The target is a cupredoxin domain-containing protein from the marine bacterium Thalassomonas, and the sequence used here may be only one domain of it. Cupredoxins are compact beta-sheet proteins, many of which hold a copper ion. The binder is an antibody Fv, one VH paired with one VL.

Target sequence: MKTITALASLGLLLLSGLASAKQVEVSIYKKKFTPQQVVIAPGDTVIWRNKEKRQYHNVWFKQFSKEEPDIFFPGETFEQRFDKEGTYPYECGPHPKMTGTVIVKAG

Starting design, VH and VL: VH: QVQLVQSGGEVKKPGASVKVSCKASGYTFTNYYISWVRQAPGQGLEWMGWIVPSSGLTNYEQKFQGRVTMTTDTSTGTAYMELRSLTSDDTAVYYCARIPRVKVGKAPTLLIDVWGQGTTVTVSS VL: DIQLTQSPDSLAVSLGERATINCKSSQSFVQNKYVGNLLAWYQQKPGQPPKLLIYWASIRASGVPDRFSGSGSGTDFTLTISSLQAEDVAVYYCQQFYNMLYTFGGGTKVDIK

Folding the sequences together gives this model.
Amino acid sequence: MKTITALASLGLLLLSGLASAKQVEVSIYKKKFTPQQVVIAPGDTVIWRNKEKRQYHNVWFKQFSKEEPDIFFPGETFEQRFDKEGTYPYECGPHPKMTGTVIVKAG
Amino acid sequence: QVQLVQSGGEVKKPGASVKVSCKASGYTFTNYYISWVRQAPGQGLEWMGWIVPSSGLTNYEQKFQGRVTMTTDTSTGTAYMELRSLTSDDTAVYYCARIPRVKVGKAPTLLIDVWGQGTTVTVSS
Amino acid sequence: DIQLTQSPDSLAVSLGERATINCKSSQSFVQNKYVGNLLAWYQQKPGQPPKLLIYWASIRASGVPDRFSGSGSGTDFTLTISSLQAEDVAVYYCQQFYNMLYTFGGGTKVDIK
Repeated sequence: MKTITALASLGLLLLSGLASAKQVEVSIYKKKFTPQQVVIAPGDTVIWRNKEKRQYHNVWFKQFSKEEPDIFFPGETFEQRFDKEGTYPYECGPHPKMTGTVIVKAG
Repeated sequence: QVQLVQSGGEVKKPGASVKVSCKASGYTFTNYYISWVRQAPGQGLEWMGWIVPSSGLTNYEQKFQGRVTMTTDTSTGTAYMELRSLTSDDTAVYYCARIPRVKVGKAPTLLIDVWGQGTTVTVSS
Repeated sequence: DIQLTQSPDSLAVSLGERATINCKSSQSFVQNKYVGNLLAWYQQKPGQPPKLLIYWASIRASGVPDRFSGSGSGTDFTLTISSLQAEDVAVYYCQQFYNMLYTFGGGTKVDIK
């Protein structure tokens, strides 16, 4: 009964409420992060998509890293998973007036 | 071995369209942009545009806006360029080429590093 | 927006002699910490696709012989072949990347005198 036992165990785990982490997209267009503020739960991922025609950007969490991250060009994405509750402000290094915030809180 | 292998030559009449394919192999297709460049007989290189395979985002040279459509099929690693409303001025060899996202230090190279063999499109009445 | 003017249109040089090709940009390029001076040089032999020679104005691509060198900044750039070989007969193109667009110069045909 090896195969049936394994399938039943996997089925039970899925039914016991193992939920997938969510992904939330932030669009980058006309030097703006949209939405400018996102609220997510611990374990969720934010995806920034560069929708510009010509402009490169990055997503820099300056309070958490002194090293500026690489830029990404139109059509590229940046992903970041957040495991800890908190408020995570960020900016675009090339365009410091472009700002946004990720808020991570238990739901 | 990184390769870009293009579809065969075509003869078209004015007013028709042409769709050139470019099959990539030997690398991760979605890690590179694809550029299209053409060269009329006896003339220089003319950049037409580029496409980001992972998203389908395009940027076209102004003179081709409205006449060109660049697409990719990421499941087959193939890029396509369609040029519409052909005239005799569109007679050229059409190249696909890739643009790496590789940096040297912190600076991007953004060079066109690998070229397809070219596809001759002849537009005649 | 960017125009690249190459000179001369054609050049005949004796075997073993120096060939010098110029590329002038309509706008000055300023390197910044995100995007450098992205001027490149390509070689195209008859019936072949172009091949990259030089990037960032002066950096030789992998496998390119030492006789090829690039220099220049701002608006004025030069490709030099220090000792022309028979296999160097080709058309040479400069190319600039600016504002997500690529622009090629008109080309310079190099022949043996």

Residues are counted straight along each chain as shown, not by an antibody numbering scheme. The site lies mostly on loops of the target, with a few strand residues at its edge. It mixes three kinds of surface. There is a greasy, partly aromatic part (Tyr56, Ile71, Phe72, Phe73, Pro74), a set of acidic residues (Glu52, Glu68, Asp70, Glu76), and a basic corner (Lys53, Arg54). Asn50, Asn58, Gly75, Gly93 and Pro94 fill in the rest.

Everything below, structures and outcomes alike, is computed: each mutant is judged from a predicted complex, and nothing is measured. For the starting design, the model does not settle on a trustworthy arrangement of binder and target. Each mutant is built on the working design, meaning the best one so far, and is compared with it.

The first mutant carries VL Leu101Met, in CDR-L3. Leu101 has no reliable contact to describe, because the starting complex is itself uncertain. Leu101Met is likely a wash, by prediction, and the working design stays as it is. Met101 cannot be placed with confidence either, so the contacts offer no explanation. Leucine and methionine are both nonpolar and similar in size, which fits a small effect.

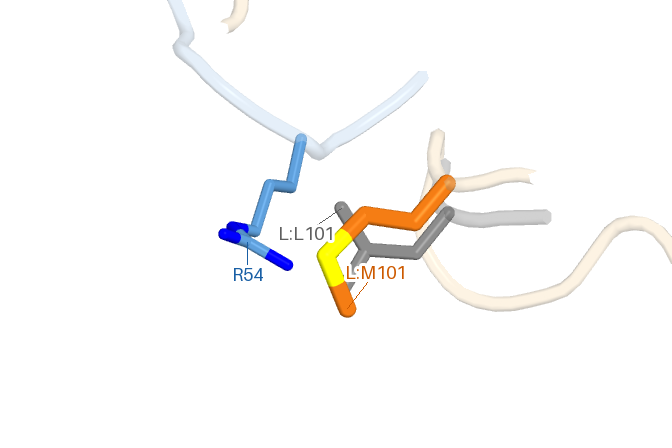
VL Leu101Met, with the old side chain in gray, the new one in orange and the target's Arg54 in blue. The close-ups each come from a single predicted structure, whose polar contacts are dashed; the text follows the consensus of the predictions, so the two can differ.

The next mutant has two VL changes, Val35Leu in CDR-L1 and Leu101Met again in CDR-L3. Neither old residue has a dependable contact. Flagging the pair: probably tighter than the working design, according to the model, so both changes are carried forward. Leu35 now lies against the target's Tyr56 and Phe73, and Met101 against Arg54. Since Leu101Met alone makes no clear difference, the gain probably needs Val35Leu, either by itself or together with the methionine. Leucine is larger than valine and can offer more nonpolar surface to two aromatic residues.

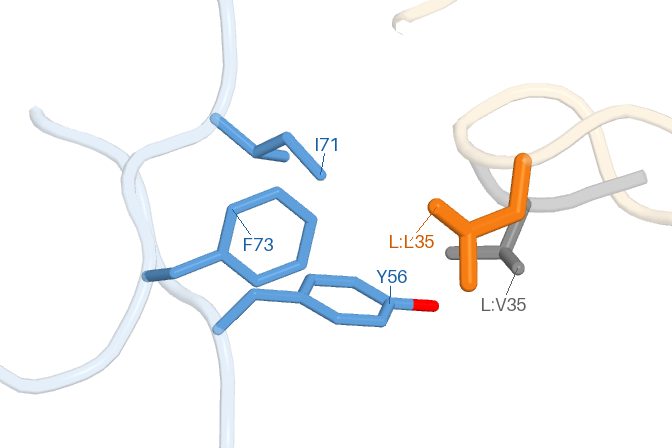
VL Val35Leu, with target residues Tyr56, Ile71 and Phe73.

Now VH Pro108Phe, in CDR-H3. Pro108 rests against the target's Phe73 and nothing else. The modeled complex suggests that Pro108Phe, versus the working design, tightens binding to the target by a large margin, and the change is kept. Phe108 still meets Phe73 and also reaches Asp70 and Ile71. Elsewhere, VH Tyr33 trades a hydrogen bond with Glu76 for one to the backbone of Pro74, while VH Ser55 and Leu57 lose contact with Gly75. A large aromatic ring can cover more of this greasy surface than proline can, which may be part of the reason, though the surrounding contacts shift too.

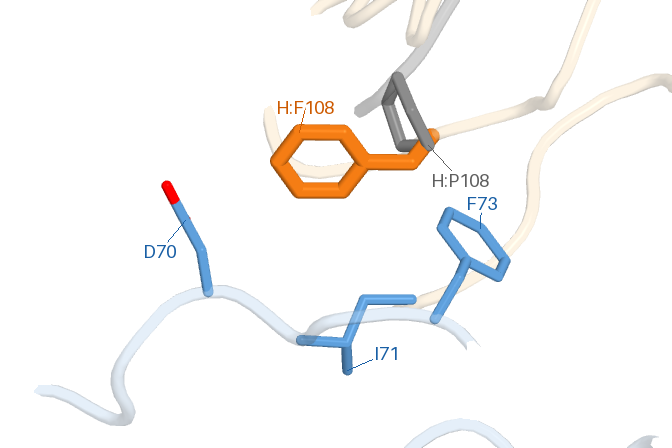
VH Pro108Phe, with target residues Asp70, Ile71 and Phe73.

VH Ser55Thr falls in CDR-H2, where Ser55 only grazes the target's Gly75. In comparison to the working design, the binder carrying Ser55Thr shows no predicted change in affinity for the target, and the serine stays. Thr55 grazes Arg49 as well as Gly75. The extra methyl group seems to add too little contact to matter at this edge of the interface.

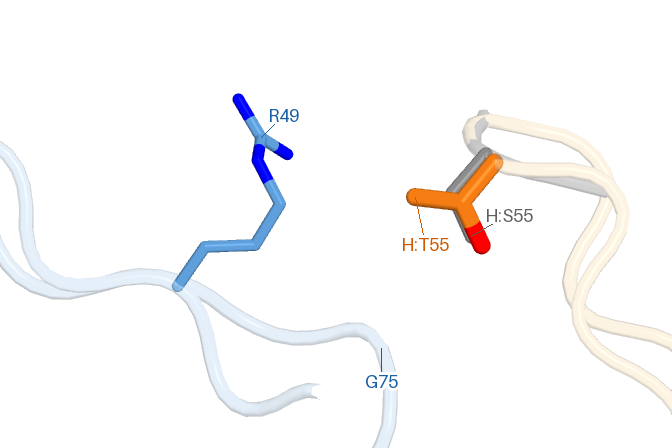
VH Ser55Thr, with target residues Arg49 and Gly75.

Two VL changes come together in the next mutant, Asn32Met in CDR-L1 and Asn99Trp in CDR-L3. Asn32 hydrogen-bonds to the target's Tyr56, and Asn99 lies against Arg54. The pair is likely a severe setback, by prediction, and neither change is kept. The model can no longer place either new side chain reliably. Methionine's side chain cannot replace asparagine's hydrogen bonding, and tryptophan is far bulkier than asparagine. Either could contribute, but this mutant cannot say which does the harm.

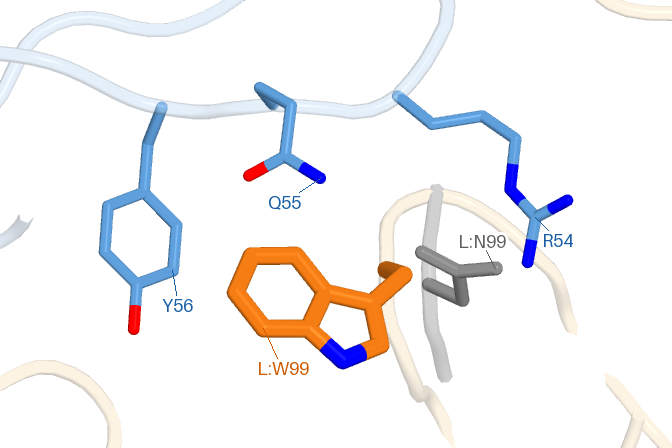
VL Asn99Trp, with target residues Arg54, Gln55 and Tyr56.

VL Met100Gly is also in CDR-L3. Met100 touches three target residues: Arg54, Phe73 and Pro74. Flagging Met100Gly: probably looser than the working design, on the model's evidence, so the methionine stays. Gly100 just grazes Arg54, and the neighboring VL Asn99 loses its own contact with Arg54. VH Lys103 picks up a contact with Asp70, evidently not enough to compensate. The likely reason is simple: glycine has no side chain with which to cover Phe73 and Pro74.

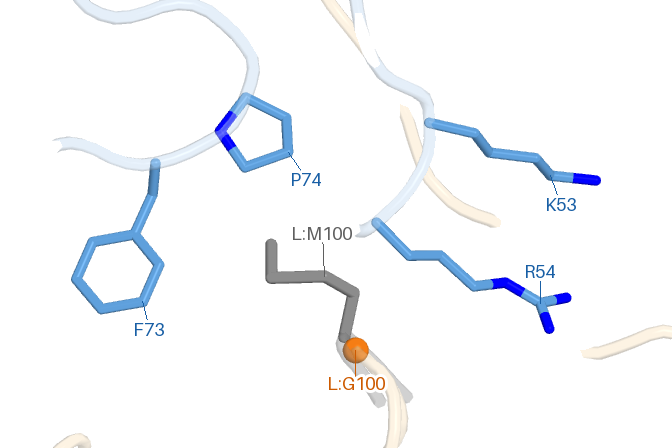
VL Met100Gly, with target residues Lys53, Arg54, Phe73 and Pro74.

VH Pro100Gly sits near the start of CDR-H3, and Pro100 makes no lasting contact with the target. The modeled complex suggests that Pro100Gly, versus the working design, tightens binding to the target, and the change is carried forward. Yet Gly100 makes no lasting contact either, and VH Tyr33 gives up its packing against Glu76. The contacts therefore do not explain the gain. One possibility is that glycine, more flexible than proline, lets the loop adopt a better shape, but that remains a guess.

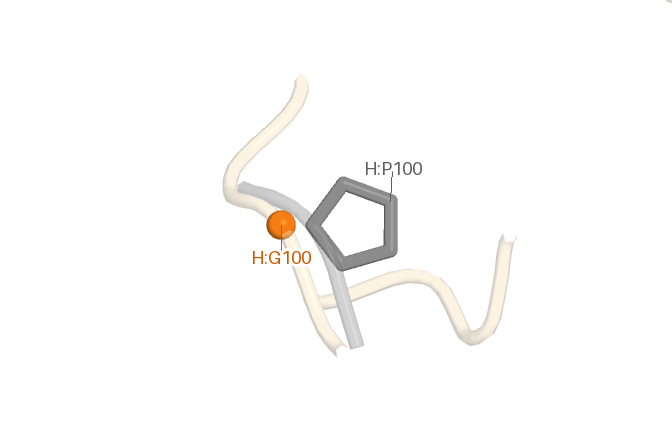
VH Pro100Gly, with no target residue close enough to be drawn.

The next mutant changes two neighbors in CDR-L1 of VL, Tyr34Asn and Leu35Trp. Tyr34 touches the target's Tyr56, Glu68, Ile71 and Pro94 and hydrogen-bonds to Glu68. Leu35 lies against Tyr56 and Phe73. In comparison to the working design, the binder carrying both changes shows a large predicted loss of affinity for the target, and both are dropped. Asn34 merely brushes Glu68, Ile71 and Pro94, with no hydrogen bond. Trp35 gains a hydrogen bond to Tyr56 but no longer meets Phe73. Asparagine is smaller and lacks an aromatic ring, which may account for some of the loss, but the two changes are not separated here.

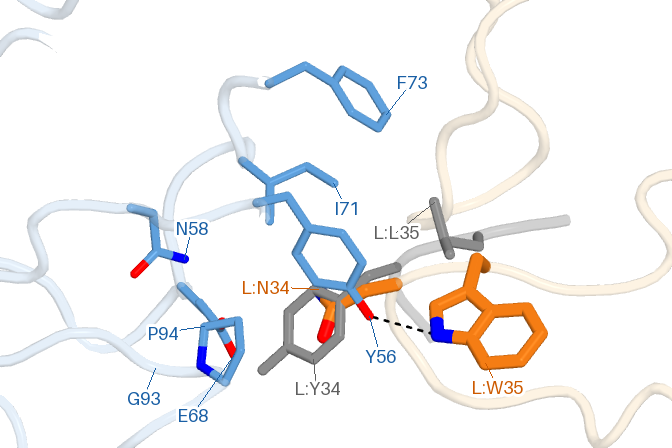
VL Tyr34Asn and Leu35Trp, with target residues Tyr56, Asn58, Glu68, Ile71, Phe73, Gly93 and Pro94.

VH Phe108Pro puts proline back at position 108, this time with Gly100 in the same loop. Phe108 lies against the target's Asp70, Ile71 and Phe73. Phe108Pro is likely a wash, by prediction, and the phenylalanine stays. Pro108 keeps Ile71 and Phe73 but gives up Asp70, and VL Asn32 loses its hydrogen bond to Tyr56. The result qualifies the earlier large gain: phenylalanine's advantage over proline seems to depend on the rest of the design. Contact with the two nonpolar residues may be enough here.

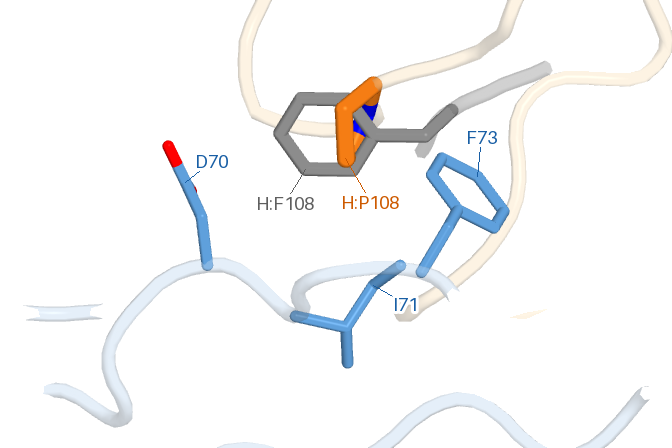
VH Phe108Pro, with target residues Asp70, Ile71 and Phe73.

VH Leu57His is in CDR-H2, where Leu57 lies against the target's Pro74. Flagging Leu57His: probably looser than the working design, so far as the model can tell, and the leucine stays. On paper, His57 does more. It touches Lys51, Pro74 and Gly75 and hydrogen-bonds to the backbone of Glu52, while VH Tyr33 regains packing against Glu76. The contact list does not explain the setback. Histidine is more polar than leucine, so it may simply pay more to leave water.

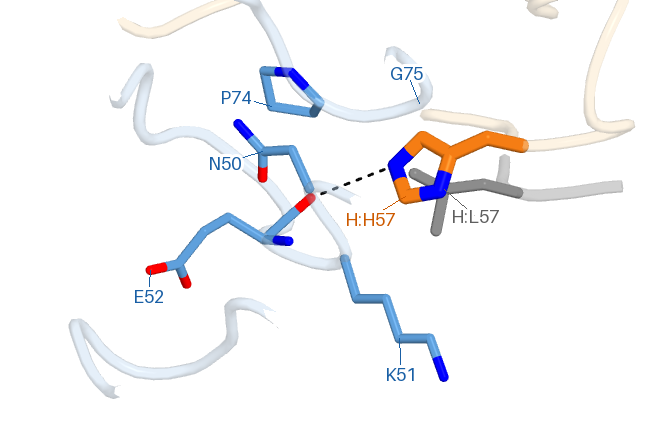
VH Leu57His, with target residues Asn50, Lys51, Glu52, Pro74 and Gly75.

VH Phe108Val returns to position 108, where Phe108 still covers the target's Asp70, Ile71 and Phe73. The modeled complex suggests that Phe108Val, versus the working design, does not change binding to the target, and the phenylalanine stays. Val108 keeps Ile71 and Phe73 and loses Asp70, which VH Lys103 now touches instead. As with proline, a smaller nonpolar side chain appears to be sufficient.

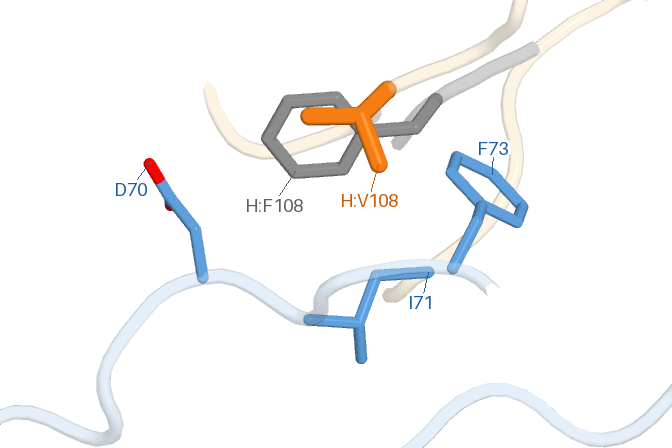
VH Phe108Val, with target residues Asp70, Ile71 and Phe73.

Another VL pair follows, Tyr34Val in CDR-L1 and Phe97Leu in CDR-L3. Tyr34 has the broad set of contacts already described, including its hydrogen bond to the target's Glu68, whereas Phe97 only grazes Phe73. In comparison to the working design, the binder carrying this pair shows a large predicted loss of affinity for the target, and neither change is kept. Val34 holds on to Tyr56 and Ile71 but loses Glu68 and Pro94, and Leu97 has no lasting contact. Valine has no hydroxyl for a hydrogen bond, a plausible part of the cost, though the pair leaves the shares unsettled.

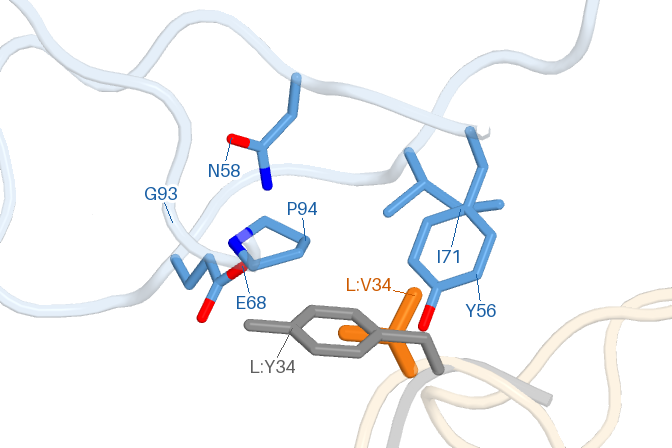
VL Tyr34Val, with target residues Tyr56, Asn58, Glu68, Ile71, Gly93 and Pro94.

VH Tyr33Ile is in CDR-H1. The side chain of Tyr33 hydrogen-bonds to the backbone of the target's Pro74. Tyr33Ile is likely a setback, by prediction, and the tyrosine stays. Ile33 lies against the target's Met1 instead, and VH Arg101 gains a contact with the target's Ile4. Isoleucine's side chain cannot hydrogen-bond, so the lost link to Pro74 is the likely reason, and the new contacts do not seem to make up for it.

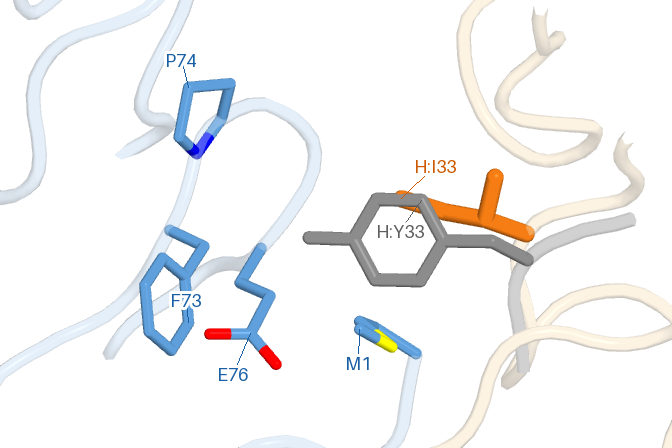
VH Tyr33Ile, with target residues Met1, Phe73, Pro74 and Glu76.

VL Tyr34Val now appears alone, removing the same tyrosine contacts with Tyr56, Glu68, Ile71 and Pro94. Flagging Tyr34Val: probably looser than the working design, in the model's view, and the tyrosine stays. Val34 again keeps only Tyr56 and Ile71. This isolates the change: losing the tyrosine is costly by itself, probably because its hydrogen bond and part of its contact surface go with it. The pair with Phe97Leu fares worse still, which hints that Phe97 matters too.

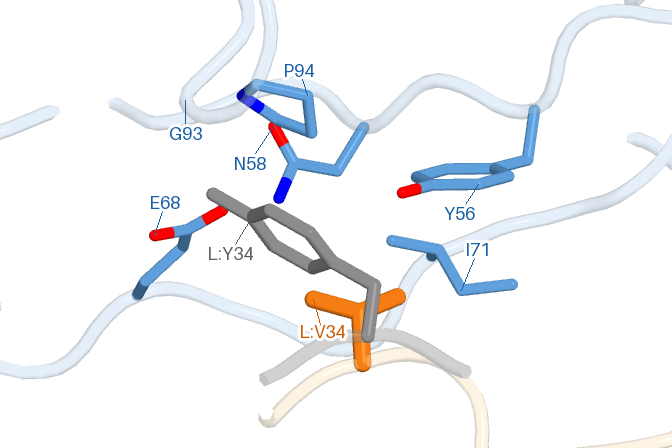
VL Tyr34Val on its own, with target residues Tyr56, Asn58, Glu68, Ile71, Gly93 and Pro94.

VH Phe108Gly removes the side chain that lies against the target's Asp70, Ile71 and Phe73. The modeled complex suggests that Phe108Gly, versus the working design, loosens binding to the target, and the phenylalanine stays. Gly108 just grazes Phe73. Three VH neighbors gain contacts, Tyr33 with Glu76, Arg101 with Phe73 and Lys103 with Asp70, but they do not rescue the mutant. Set beside proline and valine, this suggests that position 108 needs some nonpolar bulk, not necessarily a ring.

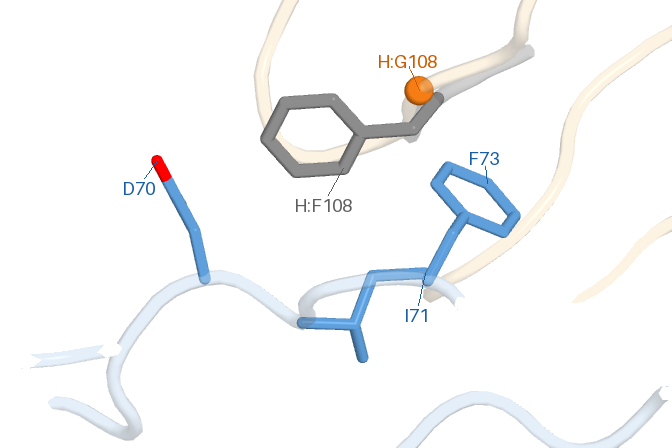
VH Phe108Gly, with target residues Asp70, Ile71 and Phe73.

VL Asn32Asp is in CDR-L1, where Asn32 hydrogen-bonds to the target's Tyr56. In comparison to the working design, the binder carrying Asn32Asp shows no predicted change in affinity for the target, and the asparagine stays. Asp32 also hydrogen-bonds to Tyr56. The two side chains are nearly the same size, and the added negative charge appears to make little difference here.

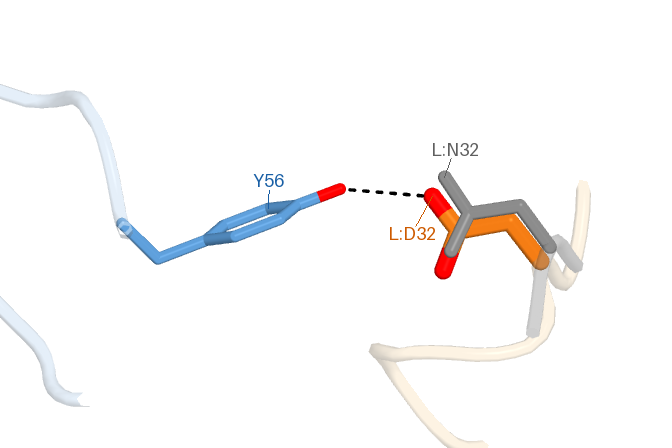
VL Asn32Asp, with target residue Tyr56.

The overall best is therefore the working design with four changes from the start: Pro100Gly and Pro108Phe in VH, and Val35Leu and Leu101Met in VL. It is predicted to be far better than the starting design, with moderate confidence in its interface.

Final design, VH and VL: VH: QVQLVQSGGEVKKPGASVKVSCKASGYTFTNYYISWVRQAPGQGLEWMGWIVPSSGLTNYEQKFQGRVTMTTDTSTGTAYMELRSLTSDDTAVYYCARIGRVKVGKAFTLLIDVWGQGTTVTVSS VL: DIQLTQSPDSLAVSLGERATINCKSSQSFVQNKYLGNLLAWYQQKPGQPPKLLIYWASIRASGVPDRFSGSGSGTDFTLTISSLQAEDVAVYYCQQFYNMMYTFGGGTKVDIK

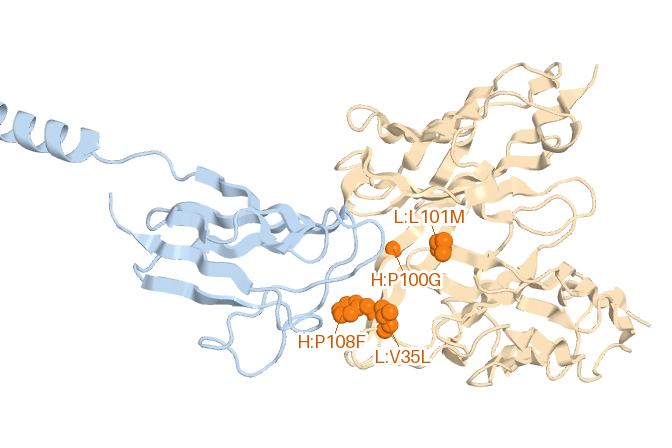
The whole final complex, with the target in pale blue, the binder in pale orange, and the side chains that differ from the start as orange spheres.

What does this target want from a binder? The predictions favor nonpolar side chains around Phe73 and Pro74. VL Met100 and VH Leu57 serve there, and swapping them for glycine and histidine, respectively, is predicted to hurt. VL Leu35 belongs to the same patch, though it was only ever changed alongside another residue. VH position 108 accepts phenylalanine, valine or proline in the later design, but not glycine.

Two tyrosines look worth keeping: VL Tyr34, which joins broad contact to a hydrogen bond with Glu68, and VH Tyr33, which hydrogen-bonds to the backbone of Pro74. At VL position 32, asparagine and aspartate do equally well.

Charge suits the acidic residues. In the final model, VH Arg101 pairs with Glu76, VH Lys103 with Asp70 and VL Lys33 with Glu68. None of the three was changed, so their importance is inferred only from the model. Near Arg54, VL Asn99 and Met101 fit, and the tryptophan mutant at 99 is a warning, though one blurred by its partner change.

The predictions advise against glycine where a side chain covers the greasy patch, and against replacing either tyrosine with a small or purely nonpolar residue. They also advise against counting contacts alone: Leu57His gains several and is still predicted to be worse, while Pro100Gly gains none and is predicted to be better.